Changing a minibinder against CutA1, step by step

The target is CutA1, a divalent ion tolerance protein from Polynucleobacter: MPQTPQDNLDAMLLVITSLPSVDTAKALAKDLIESRLAACVQLQEGIQSLYRWEGKICEAQEVLLSAKTMATKWAEISAFIQDKHPYELPEILAFSPEQYEYQYGKWAKSEVNSKS

The starting design is a minibinder of 94 residues: MNVLEYLNITFKEFGLRAYAVISKKEGVTEEEKERVLEGMTRLAAMTRAEFIREFRRMARAHGEDWSERKLRIARKGIRAQARVLQLKAEEARR

The predicted pose of the binder on its target:
């Protein structure tokens, strides 16, 4: 029997992006929570990024932002991050957790579905 | 190096660095630092069209003609920095 994400299961989504400093990451995290686009945001410092950009290999220290939200919010949260992000082409990726604890998912859904 | 090149480098290096670098420059008074912060806040409050017009005019007054892409990137950095400064000011009032 095929399984679909919309069979009335609460579908959580983990959205990540990288920012140039902890201060910019905290600012975005507060805006995400305040806007009800994320239930929880975690920040991880100490990230070293290497990438090619405009023909040069670049190195940067960054802060990884990880936002817990719902799959139905993907279009809105990705556009919000793009608008607020200091980078022209920010990394914005989403992951669907295979399993998550029921009460945690219920809480997350309620936080992103509430009106401020 | 003019202010626009300085800001562009800072936007490329991310976030609050423009303010931090300006804050550390010698010969800049606390009043001048405050004016830069107020100017950044004003630029961040502009619409995209207002920002492009104002910043391009400033760049041309210094002999530079910035592309719309470069201006768009500068705006994103200023808006992110202004939000950080707003939050820090709110924390300082507690």
């Amino acid at each position: 029997m095929p399984q679909t994400p919309q069979d009335n299961l609460d579908a959580m989504l983990l959205v990540i992006t990288s920012l140039p400093s902890v201060d910019t990451a905290k600012a975005l995290a507060k805006d995400l929570i305040e806007s009800r686009l994320a239930a929880c945001v975690q920040l991880q410092e100490g990230i070293q990024s290497l990438y090619r950009w405009e023909g040069k290999i670049c190195e940067a220290q960054e802060v990884l932002l990880s936002a817990k939200t719902m799959a139905t919010k993907w279009a809105e949260i990705s556009a919000f991050i793009q608008d607020k992000h200091p980078y022209e082409l920010p990394e914005i990726l989403a992951f669907s957790p295979e399993q998550y604890e029921y009460q945690y998912g219920k809480w997350a859904k309620s936080e992103v579905n509430s009106k401020s | 190096m003019n202010v626009l090149e300085y800001l562009n480098i800072t936007f490329k290096e991310f976030g609050l660095r423009a303010y931090a670098v300006i804050s550390k420059k010698e010969g800049v008074t606390e009043e001048e630092k405050e004016r830069v912060l107020e100017g950044m806040t004003r630029l961040a409050a502009m619409t995209r069209a207002e920002f492009i017009r104002e910043f391009r005019r400033m760049a041309r007054a210094h002999g530079e003609d910035w592309s719309e892409r470069k201006l768009r990137i500068a705006r994103k950095g200023i808006r992110a920095q202004a939000r950080v400064l707003q939050l820090k000011a709110e924390e300082a009032r507690r």

At the outset, the binder's third helix lies across a largely acidic site. The target offers a helix running through Asp23, Asp31 and Glu34, and a second helix that ends around Asp83 and leads into a loop carrying Pro86 and Glu88. The binder meets the acids with arginines and lysines, and sets nonpolar side chains between them.

Structures and outcomes alike are computed, with no assay behind them. Each step alters the parent sequence, meaning the best design so far.

Step 1 is Ala49Glu, and the variant is predicted to associate about as readily as the parent sequence. Position 49, in the binder's second helix, has no lasting contact with the target as either residue, so the new charge has no evident partner. Alanine stays.

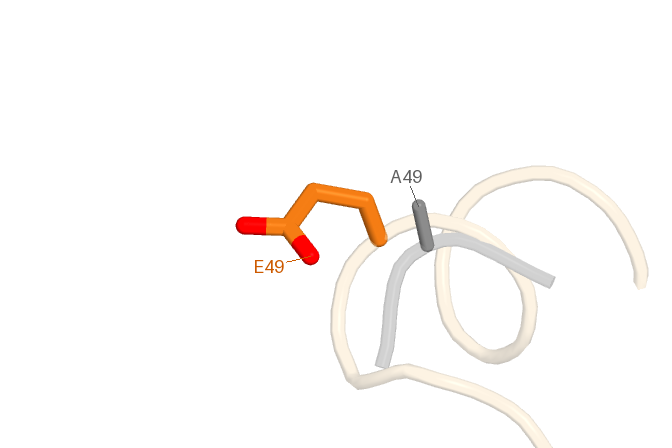
Ala49Glu, with the old side chain gray and the new one orange; target residues, blue in close-ups, are too distant to appear here. Throughout, dashed lines are the polar contacts of just the one model drawn; the text goes by what most predictions agree on, which may be fewer bonds.

Step 2, Leu16Arg, is computed to be neutral for binding. An extra positive charge might seem suited to an acidic site, but neither leucine nor arginine settles against the target from this binder loop. Leucine stays.

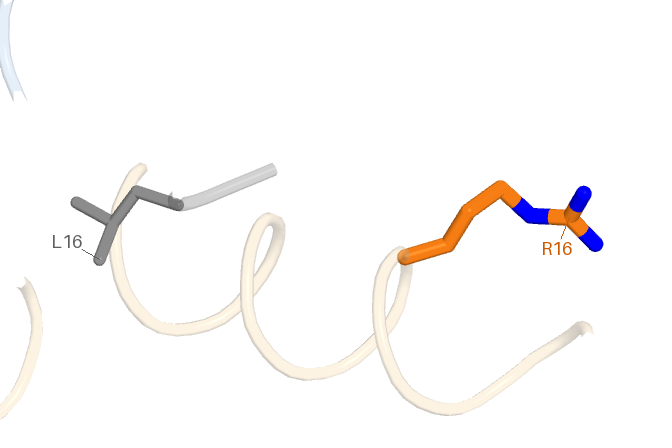
Leu16Arg, with the old binder laid onto the new pose and no target residue in range.

Step 3 is Glu91Gln, under which predicted affinity holds steady. The binder's Glu91, near the end of the third helix, only grazes target Lys30, and glutamine makes no lasting contact. So marginal an interaction apparently contributes little, and the change is dropped.

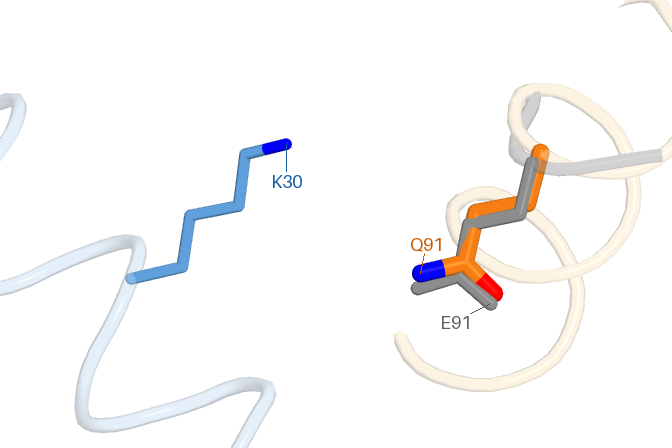
Glu91Gln beside target Lys30.

Step 4 is Lys76Val, and the variant is predicted to bind far worse. From the third helix, lysine hydrogen bonds to the backbone of target Gln82 and His85 while lying against Pro86, Tyr87 and Glu88. With valine, the binder cannot be placed reliably. A helix end exposes carbonyl oxygens that suit lysine's charged tip, and short, nonpolar valine presumably cannot replace that anchor. Lysine stays.

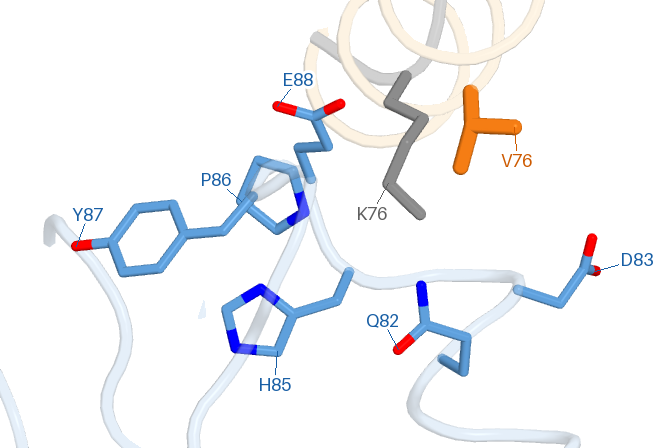
Lys76Val laid onto the earlier pose, with target Gln82, Asp83 and His85 through Glu88.

Step 5 is Phe14Ile, for which we'd expect binding on par with the parent sequence's. One hydrophobic side chain replaces another in the binder's loop, and neither engages the target consistently. The change is dropped.

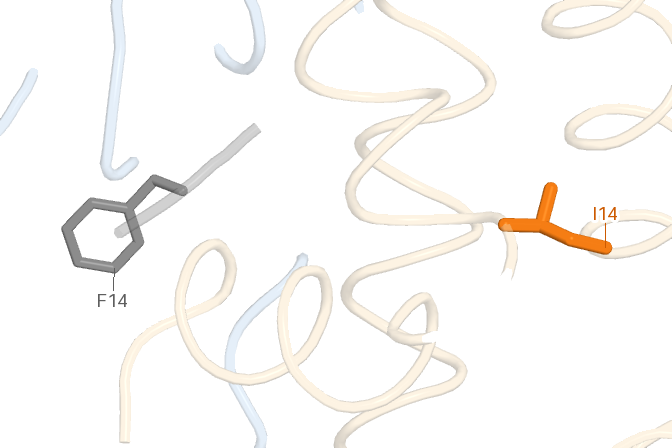
Phe14Ile, with the old binder laid onto the new pose and no target residue nearby.

Step 6 is Phe14Lys, which is modelled as a greatly improved binder. Phenylalanine had no stable contact and lysine only brushes target Tyr51, but the pose shifts. Binder Leu16 now rests against target Leu89 and shares a backbone hydrogen bond with it, while binder Arg17 forms a salt bridge with target Glu62. Binder Arg69 loses its bridge to target Glu54, and binder Arg79 its bond to the backbone of target Asp83. The gain seems indirect, with the loop becoming a second contact surface. This variant becomes the parent sequence.

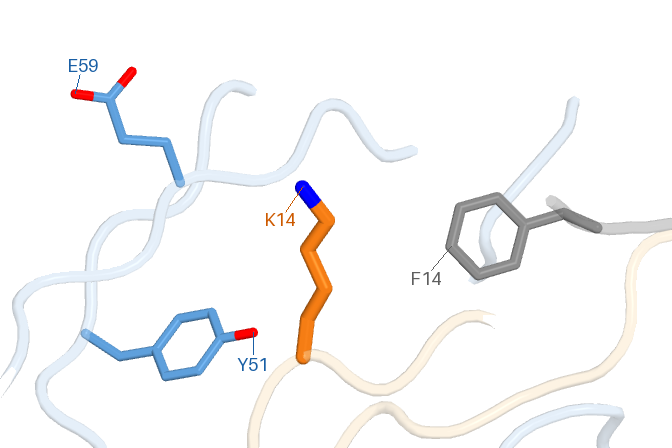
Phe14Lys near target Tyr51 and Glu59, with the old binder laid onto the new pose.

Step 7 is Leu87Val, predicted to associate about as readily as the parent sequence. Both side chains reach from the third helix to target Ala27 and Lys30, so the smaller one seems sufficient. Binder Lys76 adds a bond to the backbone of target Tyr87, and binder Glu91 a bridge to target Lys26, without net benefit. Leucine stays.

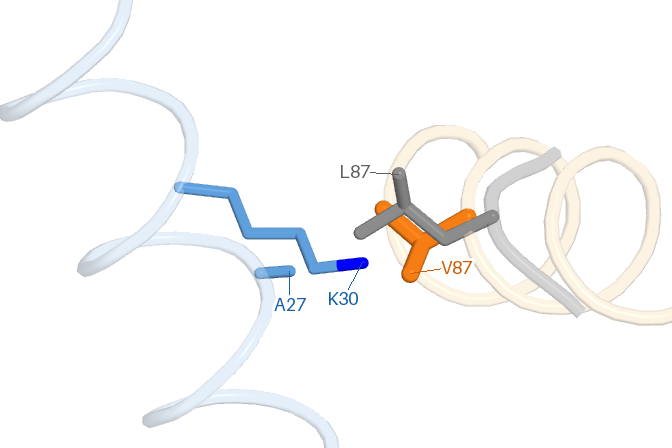
Leu87Val with target Ala27 and Lys30.

Step 8, Arg79Asn + Arg83Asp, is computed to be highly unfavorable for binding. In the third helix, Arg79 pairs with target Asp83, though close to the like charge of Lys84, and Arg83 pairs with target Asp31 and Glu34. The variant has no dependable pose. Removing both positive charges and facing acids with an acid is a plausible cause, but the two changes cannot be judged separately. Both are dropped.

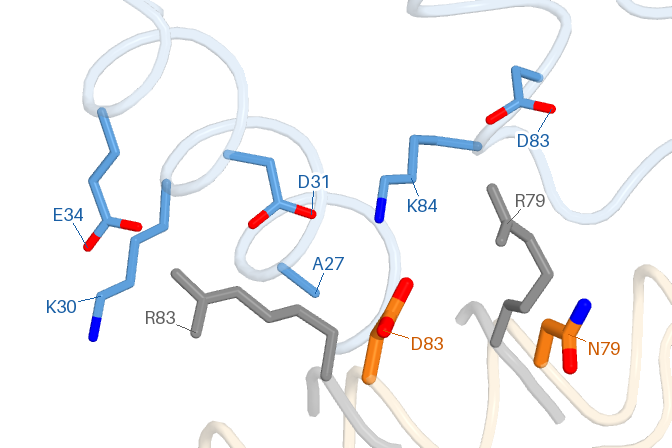
Arg79Asn + Arg83Asp with target Ala27, Lys30, Asp31, Glu34, Asp83 and Lys84.

Step 9 is Lys88Val, and modelled affinity stays level. Valine gives up the third helix's salt bridge to target Asp23, and binder Arg83 leaves target Ala27, while binder Lys76 gains a bond to the backbone of target Tyr87. The bridge appears dispensable, as is common when water competes for both charges. The parent sequence is unchanged.

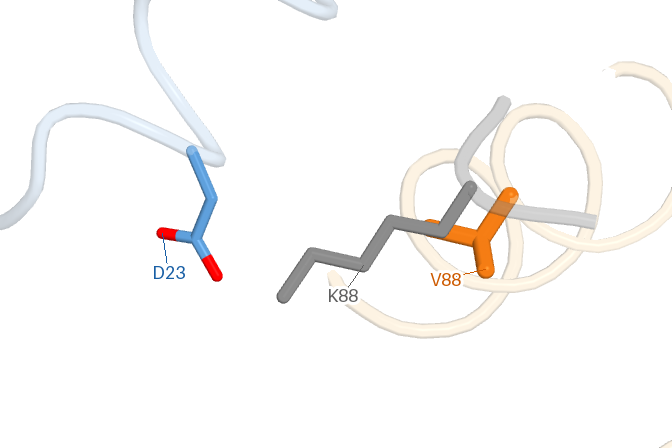
Lys88Val beside target Asp23.

Step 10 is Arg17Phe + Arg83Val, and the variant is predicted to bind worse. In the loop, Arg17 lies against target Tyr51 and Tyr87 and pairs with the target's Glu62 and Glu91, whereas phenylalanine touches only target Leu89. Valine at binder position 83 keeps target Ala27 but forfeits Asp31 and Glu34, and binder Arg69 no longer lies against target Glu88. Lost charge pairing likely matters, though each change's share is unknown. Both arginines stay.

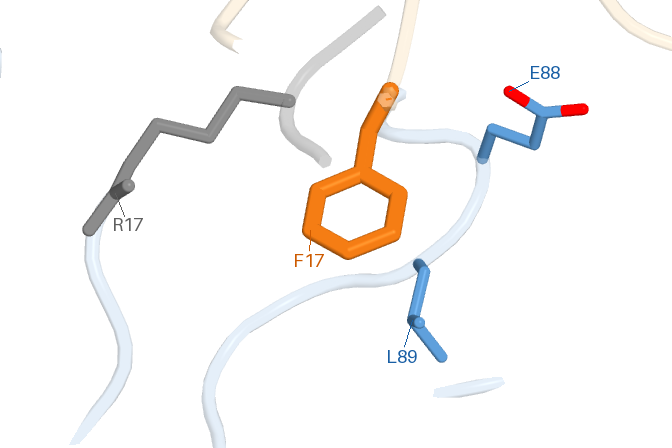
Arg17Phe with target Glu88 and Leu89, the old binder laid onto the new pose.

Step 11 is Ala18Lys + Val84Thr, for which we'd expect binding similar to the parent sequence's. Loop position 18 keeps its hydrogen bond to target Glu88, understandably, since it joins backbone to backbone. In the third helix, threonine retains valine's contact with target Asp23 but not Thr24. Binder Leu16 also releases target Leu89, with no clear net cost. Neither change is kept.

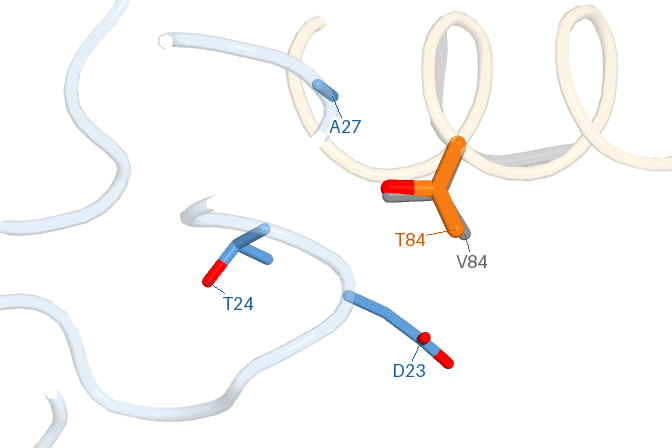
Val84Thr with target Asp23, Thr24 and Ala27.

Step 12 is Ala80Phe, which is modelled as a severely compromised binder. Alanine in the third helix sits against target Pro86, whereas the ring reaches target Thr24 and Ala27. Binder Lys76 gains a hydrogen bond, but neighbouring Arg83 and Val84 lose their contacts with target Ala27 and Thr24, and the loop loses its backbone bond to target Leu89. The ring probably crowds a spot sized for a methyl group. Alanine stays.

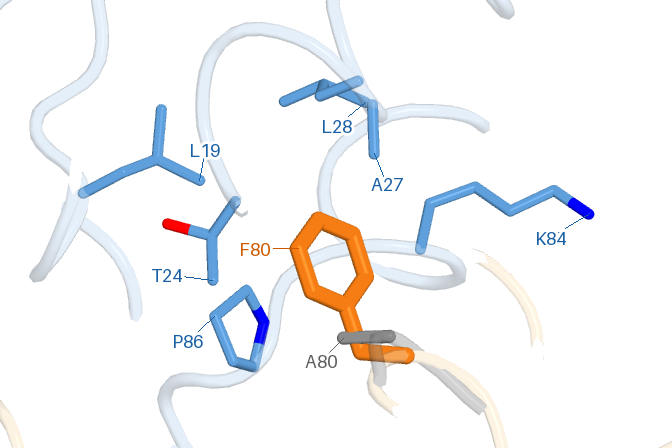
Ala80Phe among target Leu19, Thr24, Ala27, Leu28, Lys84 and Pro86.

Step 13 is Leu16Asp + Arg17Trp, predicted to associate about as readily as the parent sequence. Aspartate gives up leucine's hold on target Leu89 and merely skims Trp53 and Glu88. Tryptophan takes over packing against Leu89 but abandons arginine's partners, and binder Arg69 loses its packing against target Glu88. Meanwhile binder Lys14 picks up target Tyr51, Tyr87 and Glu62, which suggests that one loop residue can cover for another. Neither change is kept.

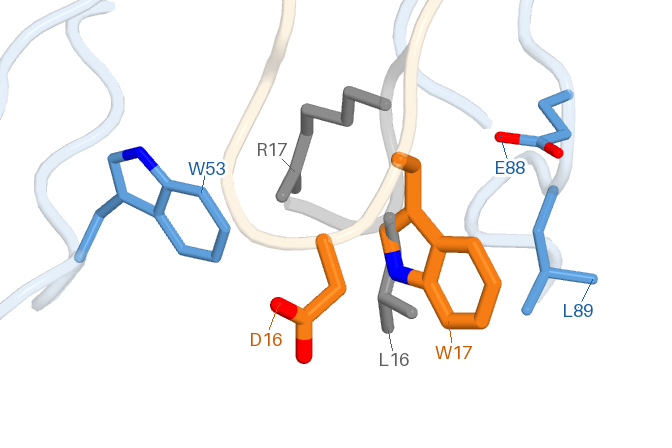
Leu16Asp + Arg17Trp with target Trp53, Glu88 and Leu89, the old binder laid onto the new pose.

Step 14, Arg69Lys + Arg79Val, is computed to be unfavorable for binding. These third-helix arginines form salt bridges with target Glu88 and Asp83, respectively. Lysine keeps the charge yet scarcely reaches Glu88, and valine only grazes target Lys84. Either lost bridge could explain the decline, which comes despite a new bond from binder Lys76 to the backbone of target Tyr87. Both arginines stay.

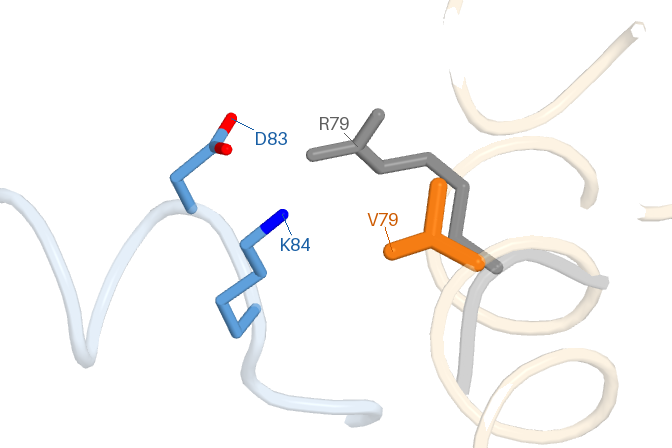
Arg79Val with target Asp83 and Lys84.

Step 15 is Leu16Pro + Tyr19His, under which predicted affinity goes up. Proline preserves the packing and backbone bond with target Leu89 and adds Trp53. Histidine, in the binder's second strand, keeps tyrosine's contacts with target Pro20 and Tyr87 and adds Pro86. Binder Arg17 loses its bridge to the target's Glu91. Proline may stiffen the loop and the smaller histidine ring may fit more closely, but neither can be credited alone. The pair enters the parent sequence.

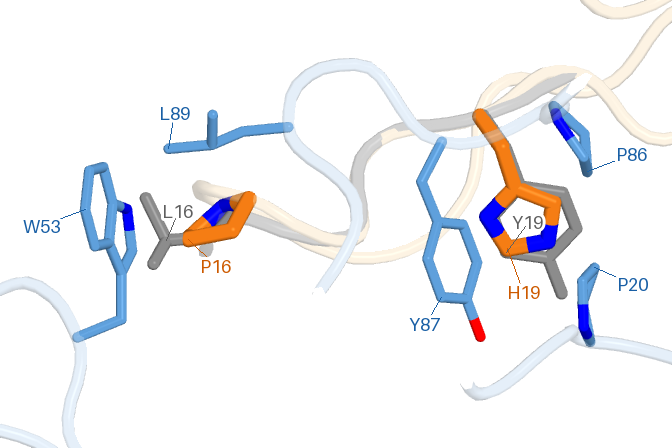
Leu16Pro + Tyr19His with target Pro20, Trp53, Pro86, Tyr87 and Leu89.

Step 16 is Ala49Ser, and the variant is predicted to bind about equally well. Serine, like alanine and glutamate at this second-helix position, finds no regular partner on the target. Binder Arg79 moves away from the like charge of target Lys84, to no evident advantage. Alanine stays.

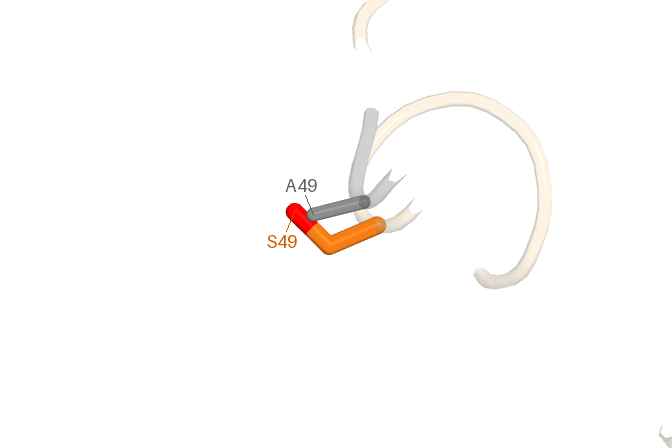
Ala49Ser, with no target residue close enough to draw.

Step 17 is Ile9Met + Arg53Ala, for which we'd expect far weaker binding than the parent sequence's. These positions, in the binder's first strand and second helix, have no lasting target contact before or after. Elsewhere, binder Glu13 loses a hydrogen bond to target Tyr51, and binder His19 and Lys76 lose packing against target Pro86 and Glu88, while binder Arg72 gains a bridge to that glutamate. The contacts do not readily explain so large a drop; a disturbance of the binder's own fold is one possibility. Both changes are dropped.

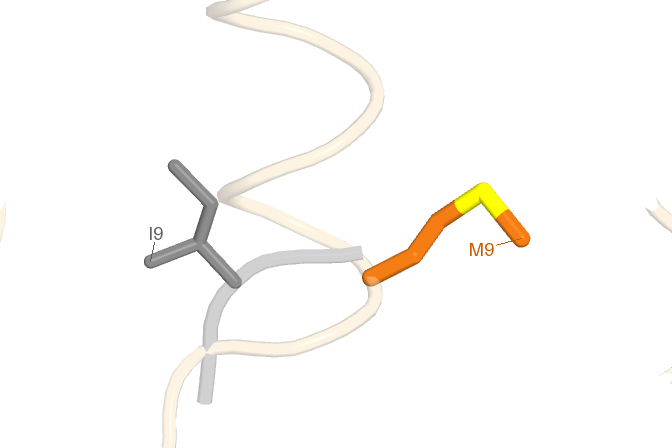
Ile9Met, with the old binder laid onto the new pose and no target residue in range.

The best design carries Phe14Lys + Leu16Pro + Tyr19His, has a confidently modelled interface, and is predicted to bind far better than the starting design: MNVLEYLNITFKEKGPRAHAVISKKEGVTEEEKERVLEGMTRLAAMTRAEFIREFRRMARAHGEDWSERKLRIARKGIRAQARVLQLKAEEARR

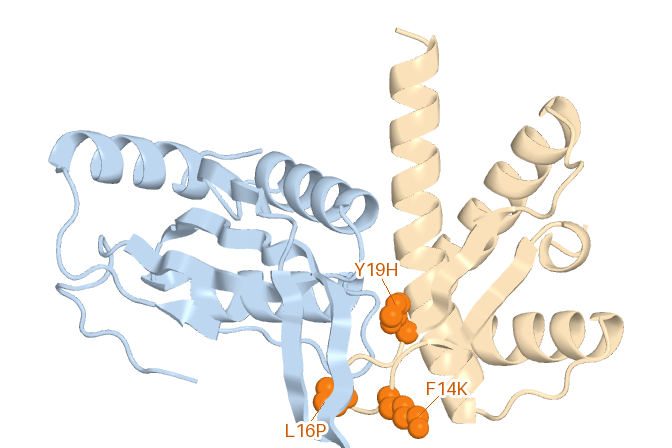
The final complex, with the target pale blue, the binder pale orange and the side chains that differ from the start as orange spheres.

Against this target, the predictions favor a positively charged helix supported by a loop. On the binder's helix, the clearest preferences are lysine at 76, reaching the target backbone at Gln82 and His85, and a small residue at 80, against target Pro86. Arginines at binder positions 69, 79 and 83 suit target Glu88, Asp83 and the Asp31 and Glu34 pair, respectively, although that evidence comes from paired changes. Farther along there is more freedom, with Thr84, Val87, Val88 and Gln91 each tolerated in the binder.

In the binder's loop, the predictions favor lysine over phenylalanine or isoleucine at 14, and proline at 16 together with histidine at nearby 19. This segment lies against target Tyr51, Trp53, Tyr87 and Leu89, bonds to the backbone of Glu88 and Leu89, and seems to benefit from a positive side chain within reach of target Glu62. The predictions argue against a short nonpolar residue at binder position 76, bulk at 80, and stripping the helix of the arginines that face the target's acids. They also caution against assuming that positions away from the interface, such as the binder's Ile9 and Arg53, are free to change.